Student: The target is YjhB, a NUDIX-family ADP-ribose pyrophosphatase from Halobacterium. Its sequence is: MTTPTGASQPLDLVPAVVAVVLDGEGRVCLVRDEKRDRWTLPMGRVDPGESVREAVVREVREEAGLVVTGPELTGVYTDPATQVFDTPDGRKQFLAHVFRCEWVDGDPEPDGDETTAVDFFAVGDYPNDLEPSDDWVVHALDGDGVEVT

The starting design is a 94-residue minibinder: SPLDVEIIVEPEDNVEVESYEVNQPKPDRYVVIAYLLALAGDIEEVSVTLYDKDGNKLNRASIKALKMSKGKDDVVAVKVEAGGVAKIVVKVKD

Predicted complex (target, then binder):
């Protein structure tokens, strides 16, 4: 009897939050991911004991140095074709909850660990190496209701 | 409190403040983050008022007309600036 390989690897489902943070002047906050060397939205896992709204506020503060108000759910993106990643602690399928938020306070400041830069980009004028793609941002700004995949 | 100021949180009957944070990112700047649970419906106002040691109002800021329904939560952040603050009053009007 041989040990199964590959086909039985554990896959964890991980609730995650993603922030589309608006400055009120037509710009969206992005952070520079240190290890992937690309721009991304502020994002992270939901911790035990917090709601998804609490998690997105915390992640924006930790990664970008910004305090936000009124997180509004705009999409939930869970498709295993796009949300499964190999991570240092195993294979994960992220259940990404995207929130539109408004910037209230704080100056853009990377955490100096996972993020190395924080900046605001004009809507429609994003860096070419933005990940995830700007489709989530387009829906968060201009779409109707909550998009679910 | 590490802020060395008196903090008073006053929700009205139809809202619960499940938790809050009061941060001082700069000497004259305070940021209140309130985690709200609506017990009935809309919330009229979340206000933060700063007072000095003599009880004089130094400044106030608020967020108004929060659309909510019973059992819905929200996170509200209010920035307000003043020097010489001894007391912070957070009011939530339903």
């Amino acid at each position: 009897m041989t040990t199964p390989t590959g086909a039985s690897q554990p896959l964890d489902l991980v609730p995650a939050v993603v922030a589309v943070v608006l400055d009120g002047e037509g710009r969206v906050c992005l952070v520079r991911d240190e290890k992937r060397d690309r721009w991304t939205l502020p994002m992270g896992r939901v911790d035990p004991g917090e709601s998804v709204r609490e998690a997105v506020v915390r992640e924006v503060r930790e990664e970008a140095g910004l305090v936000v108000t009124g997180p509004e759910l705009t999409g939930v993106y869970t498709d295993p074709a796009t949300q499964v990643f190999d991570t240092p602690d195993g294979r994960k399928q992220f259940l990404a909850h995207v929130f539109r938020c408004e910037w209230v306070d704080g100056d853009p400041e990377p955490d100096g660990d996972e993020t190395t830069a924080v900046d605001f980009f004009a809507v429609g004028d994003y860096p070419n190496d933005l990940e995830p793609s700007d489709d989530w941002v387009v829906h968060a700004l201009d779409g109707d209701g909550v998009e679910v995949t | 409190s590490p802020l060395d100021v008196e903090i008073i949180v006053e929700p009205e009957d139809n809202v619960e403040v499940e938790s809050y944070e009061v941060n001082q990112p700069k000497p004259d700047r305070y940021v209140v983050i309130a985690y709200l649970l609506a017990l009935a419906g809309d919330i009229e106002e979340v206000s933060v008022t700063l007072y000095d040691k003599d009880g004089n109002k130094l400044n106030r800021a608020s967020i108004k007309a929060l659309k909510m329904s019973k059992g819905k939560d929200d996170v509200v952040a209010v920035k307000v600036e003043a020097g010489g603050v001894a007391k912070i009053v957070v009011k939530v009007k339903d």

Where does it sit?

Tutor: It lies against a target helix bearing Arg53, Glu54, Val57 and Arg61, the stretch from Val67 to Pro71, and strand residues Val104 and Asp105. All structures and outcomes here come from computation, not from experiment. Each trial is compared with the reference, the best design so far.

Student: Hypothetically, would Y35K make binding worse or better?

Tutor: Worse, by prediction. The binder's Tyr35, on strand 3, rests against the target's Glu54. Lysine might seem a natural partner for that acid, but the variant has no reliable placement, so contacts don't explain the result.

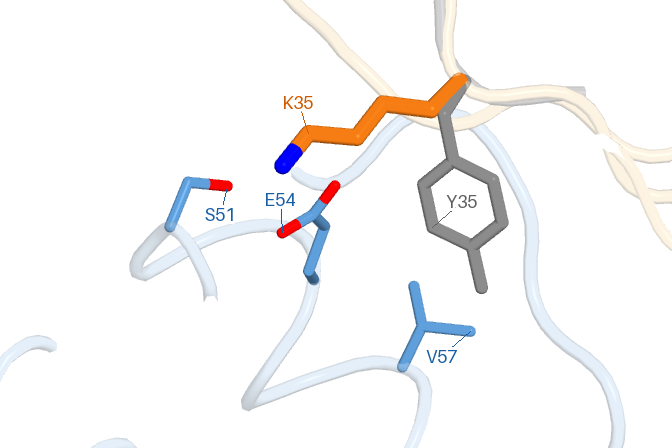
Y35K is overlaid on the reference pose, with the old side chain gray, the new one orange, and target residues Ser51, Glu54 and Val57 blue. Dashes in these pictures mark polar contacts in a single prediction; a bond that most other predictions lack is treated as absent in the text.

Student: Suppose R29P were present. Would this become a poorer binder?

Tutor: Yes, a poorer one in the model, with no settled pose. Proline cannot replace the salt bridge from binder Arg29 to target Asp105, and may also distort strand 3.

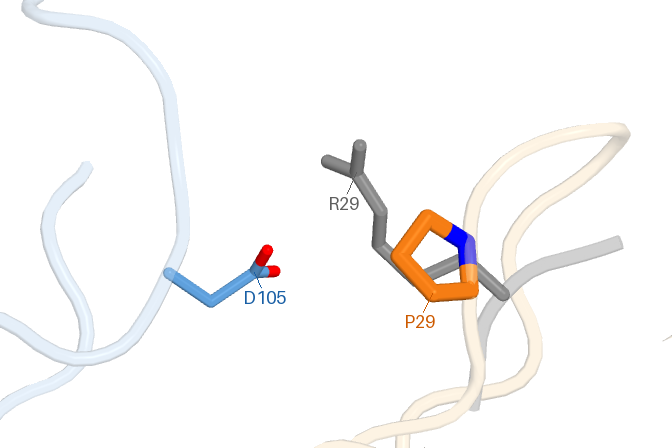
R29P is overlaid on the reference pose beside target Asp105.

Student: Is Y35R+K79H likely to harm binding?

Tutor: Yes, harm is predicted, and the placement is uncertain. Besides Tyr35, the binder gives up Lys79, which pairs with target Asp105 and hydrogen-bonds to the backbone of Val104. Either mutation could be responsible.

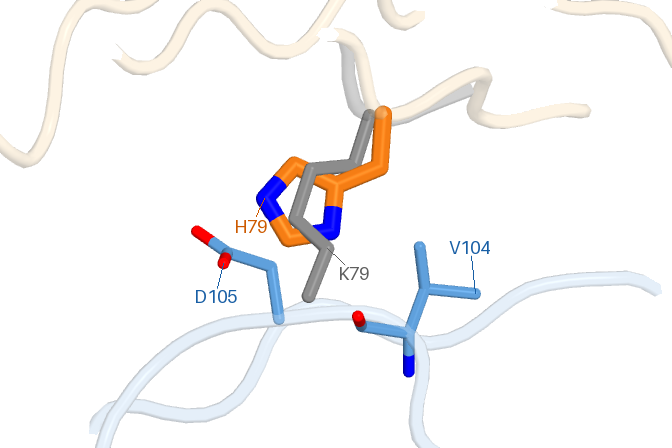
K79H is overlaid on the reference pose near target Val104 and Asp105.

Student: What does D73Q+A77H do to binding?

Tutor: It weakens predicted binding, leaving no convincing pose. On binder strand 6, Asp73 forms a salt bridge with target Arg53, while Ala77 touches target Val104 and hydrogen-bonds through its backbone to Thr69. Glutamine removes the charge, and histidine may be too bulky.

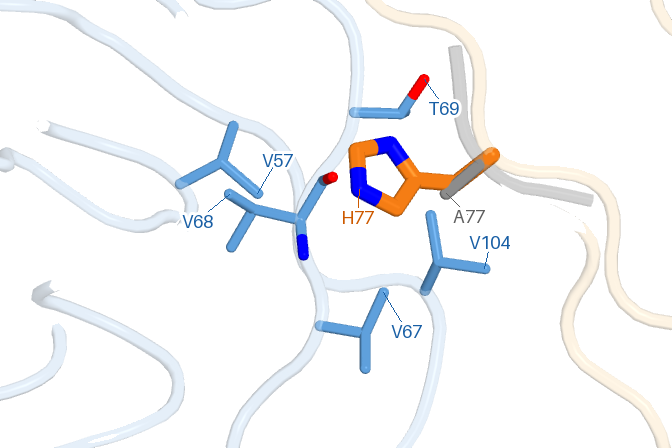
A77H is overlaid on the reference pose near target Val67, Thr69 and Val104.

Student: Could R29D+K57L cost the binder some grip?

Tutor: Yes, the modelled grip loosens, and the pose is unresolved. The binder's loop residue Lys57 has no consistent target contact, so suspicion falls on placing an acid opposite target Asp105, though neither mutation is tested alone.

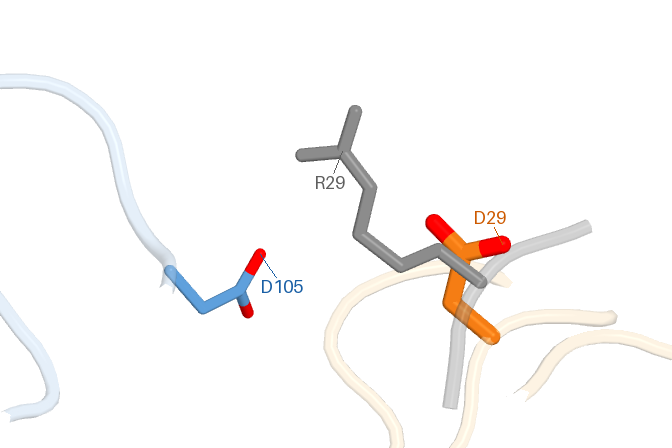
R29D is shown with target Asp105.

Student: Does Y35R+A77N improve binding, or is it a liability?

Tutor: It's a predicted liability, with no dependable pose. The binder's contacts with target Glu54 and Val104 are both at stake, and polar asparagine may fit poorly against the valine. The starting design remains the reference.

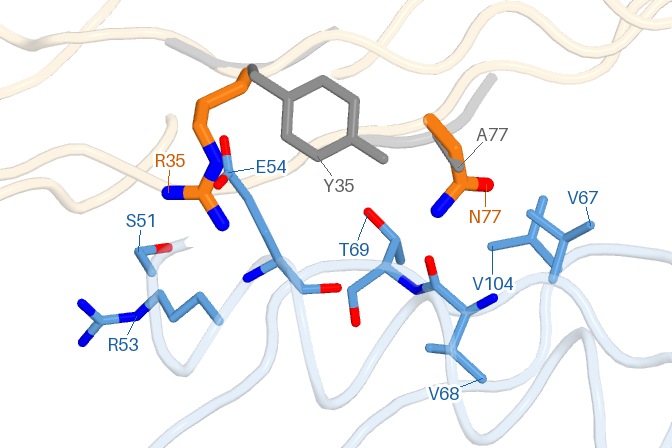
Y35R+A77N is overlaid on the reference pose near target Glu54, Thr69 and Val104.

Student: Would Y35S make binding worse or better?

Tutor: Better, by prediction, and it becomes the reference. Binder Ser35 keeps the contact with target Glu54 and adds a hydrogen bond, while binder Val75 now meets Glu54 too. A short polar side chain may allow a closer fit than tyrosine, lysine or arginine.

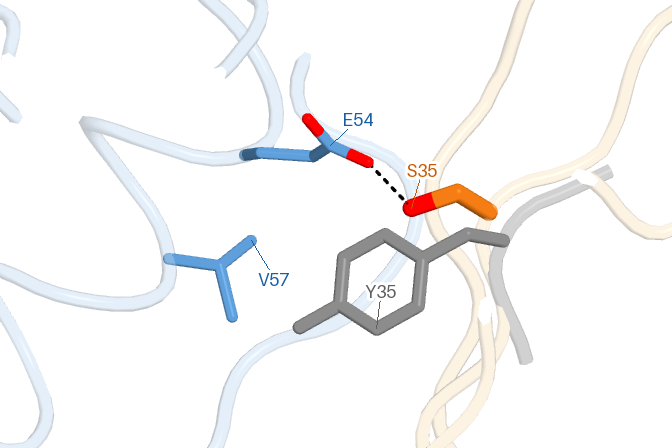
Y35S is shown with target Glu54 and Val57.

Student: Suppose N23L were added. Would binding be poorer?

Tutor: No, it is predicted to be far better, and the mutation is carried forward. On binder strand 2, Asn23 only grazes target Arg61, whereas leucine nestles against it. Arginine has a hydrocarbon stem beneath its charged tip, which probably suits a nonpolar neighbour.

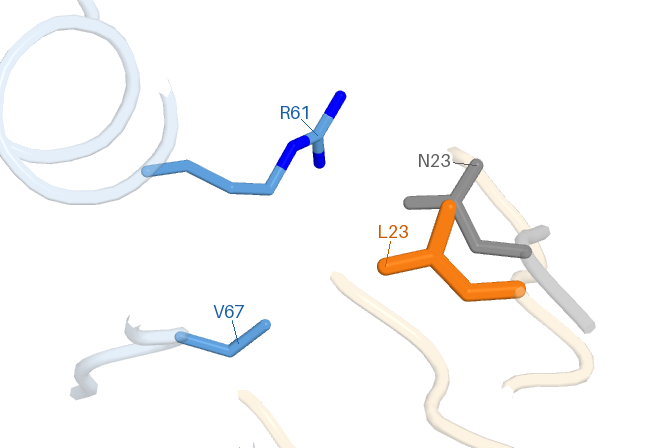
N23L is shown with target Arg61 and Val67.

Student: Is I33T likely to be harmful?

Tutor: Yes, the model ranks it lower. Binder Ile33, on strand 3, presses against target Val67, which the smaller, more polar threonine hardly reaches. Binder Ala77 also loses its packing against target Thr69. Hydrophobic bulk seems useful here.

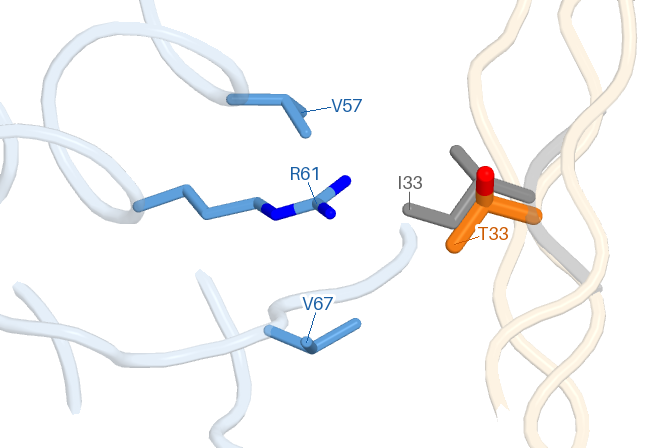
I33T is shown with target Val57, Arg61 and Val67.

Student: What does P25H+K79F do?

Tutor: It greatly weakens predicted binding, and no trustworthy pose emerges. The binder's loop residue Pro25 only brushes target Asp105, while phenylalanine can supply neither Lys79's salt bridge nor its hydrogen bond. That loss is a plausible cause, but the loop change may contribute.

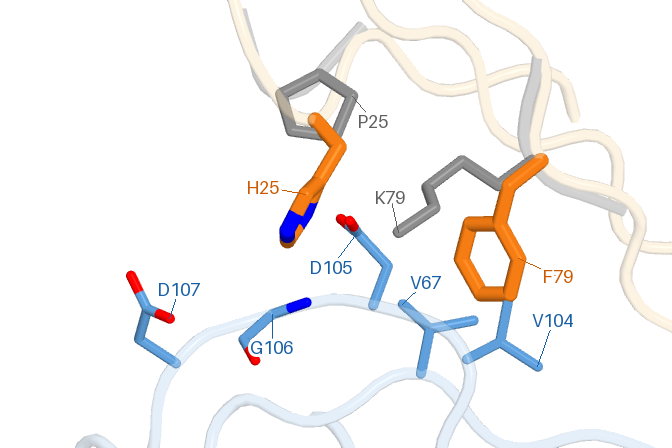
P25H+K79F is overlaid on the reference pose near target Val67, Val104 and Asp105.

Student: Could D74N+V76R loosen the grip?

Tutor: Yes, the computed grip loosens sharply, and the placement becomes doubtful. Binder Asp74 and Val76 merely skim the target around Gly70, so their contacts don't explain so large a drop.

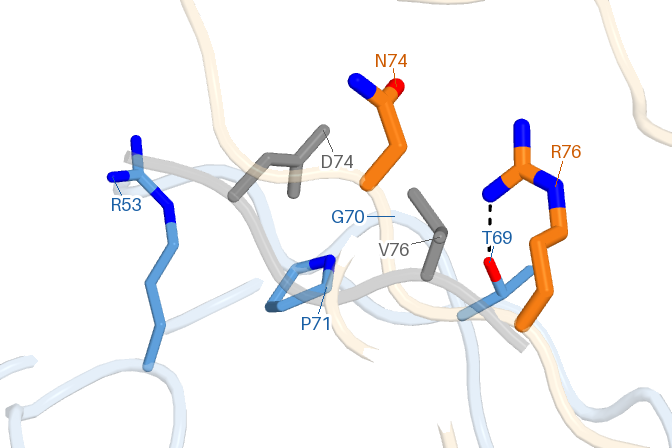
D74N+V76R is shown with target Arg53, Thr69, Gly70 and Pro71.

Student: Is A77S an improvement or a liability?

Tutor: A large predicted liability, with no clear pose. In the reference, binder Ala77 tucks against target Thr69 and Val104. The spot may need something both small and nonpolar, which would also fit the histidine and asparagine variants.

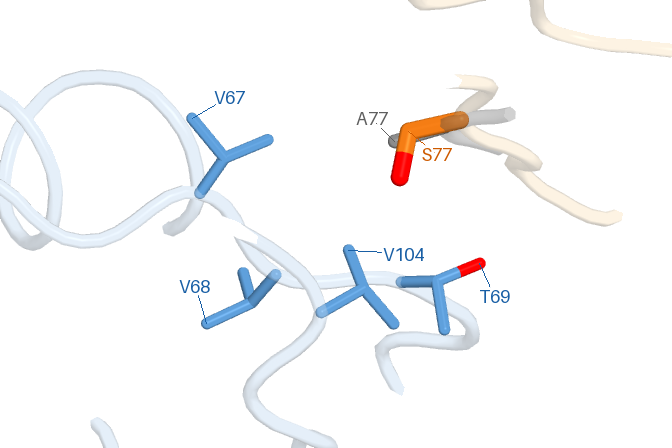
A77S is shown with target Val67, Val68, Thr69 and Val104.

Student: Hypothetically, would E21W+D74S make binding worse or better?

Tutor: Far worse, by prediction, and the binder cannot be placed reliably. Tryptophan removes the salt bridge between binder Glu21, on strand 2, and target Arg61. Binder Asp74 makes only glancing contact, but its replacement may matter too.

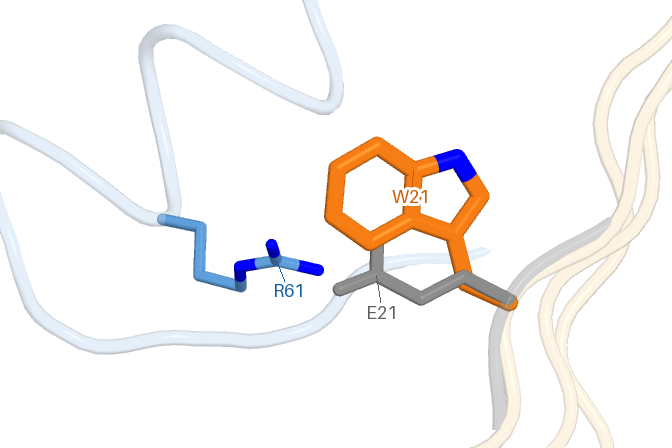
E21W is overlaid on the reference pose beside target Arg61.

Student: Suppose E18K+K72Q were present. Would this be a poorer binder?

Tutor: No, a better one in the model, and both mutations join the reference. Binder Glu18 has no lasting target contact, whereas Lys18 forms a salt bridge with target Glu54. Binder Gln72 removes a positive charge near target Arg53 and only lightly touches it, while binder Asp73 gains packing there. Added attraction and reduced repulsion may both help.

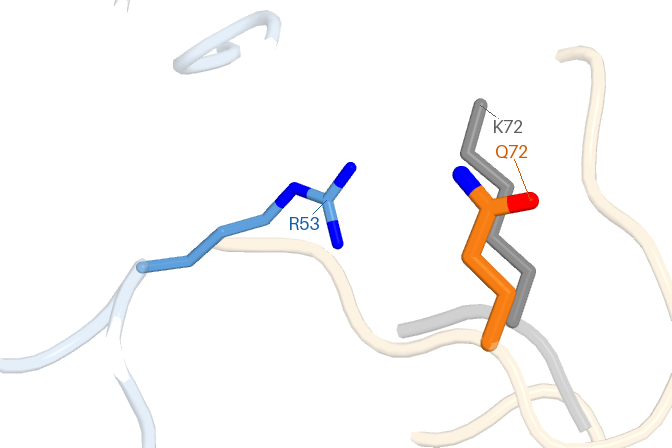
K72Q is shown with target Arg53.

Student: Is E21Y likely to harm binding?

Tutor: Yes, severe harm is expected, with no credible pose. Here binder Glu21 changes alone. Together with the tryptophan variant, this suggests that an aromatic ring cannot stand in for its charge pairing with target Arg61.

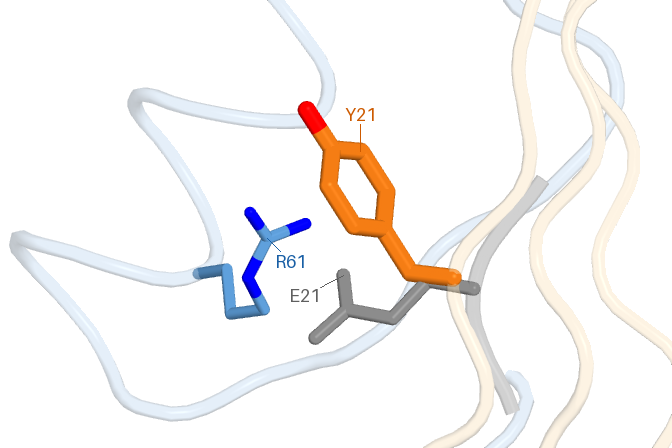
E21Y is shown with target Arg61.

Student: What does D73T do to binding?

Tutor: It weakens computed binding. Binder Asp73 hydrogen-bonds to target Ser51 and holds Arg53 through a salt bridge, packing and a backbone hydrogen bond. Threonine merely leans on target Ser51 and Glu54, and binder Val75 loses its packing against Arg53. The carboxylate appears to organize this corner.

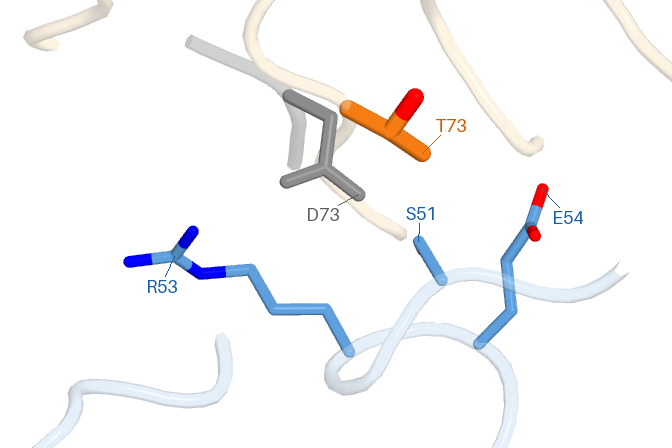
D73T is shown with target Ser51, Arg53 and Glu54.

Student: Could D73Q+V75T cost some grip?

Tutor: Yes, a great deal by prediction, and the pose is left undetermined. The binder again loses Asp73's charge, while threonine brings a hydroxyl to where Val75 lies against target Arg53, Glu54 and Val57. Their effects can't be separated.

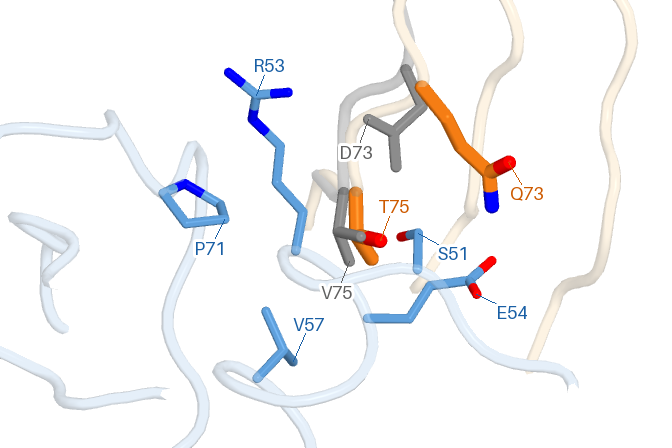
D73Q+V75T is overlaid on the reference pose near target Ser51, Arg53, Glu54 and Val57.

Student: Which design is best overall?

Tutor: The one carrying E18K+N23L+Y35S+K72Q, which has a confidently modelled interface and is predicted to bind far better than the start: SPLDVEIIVEPEDNVEVKSYEVLQPKPDRYVVIASLLALAGDIEEVSVTLYDKDGNKLNRASIKALKMSKGQDDVVAVKVEAGGVAKIVVKVKD

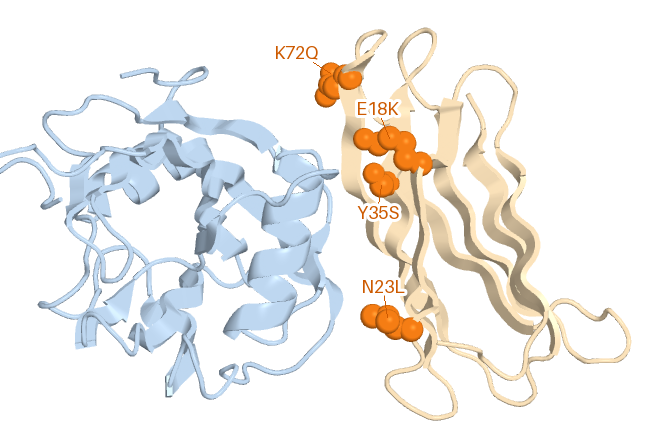
The final complex is shown with the target pale blue, the binder pale orange, and side chains that differ from the start as orange spheres.

Student: So what does this target want from a binder?

Tutor: The predictions favor a compact nonpolar center, with binder Ile33 against target Val67, Val75 against the helix, and a small Ala77 against target Val104. The backbones of Val75 and Ala77 also hydrogen-bond to target Gly70 and Thr69, respectively.

Around that center, they favor complementary charges: binder Glu21 and Asp73 for target Arg61 and Arg53, binder Arg29 and Lys79 for target Asp105, and binder Lys18 for target Glu54. They also favor leucine at binder position 23 to pack against Arg61, a short hydrogen-bonding serine at 35, and a neutral residue at 72, though the changes at 18 and 72 are only assessed together.

They disfavor removing or reversing the paired charges, making the center more polar or crowding it, and putting a long basic side chain at binder position 35, even with a target acid next to it.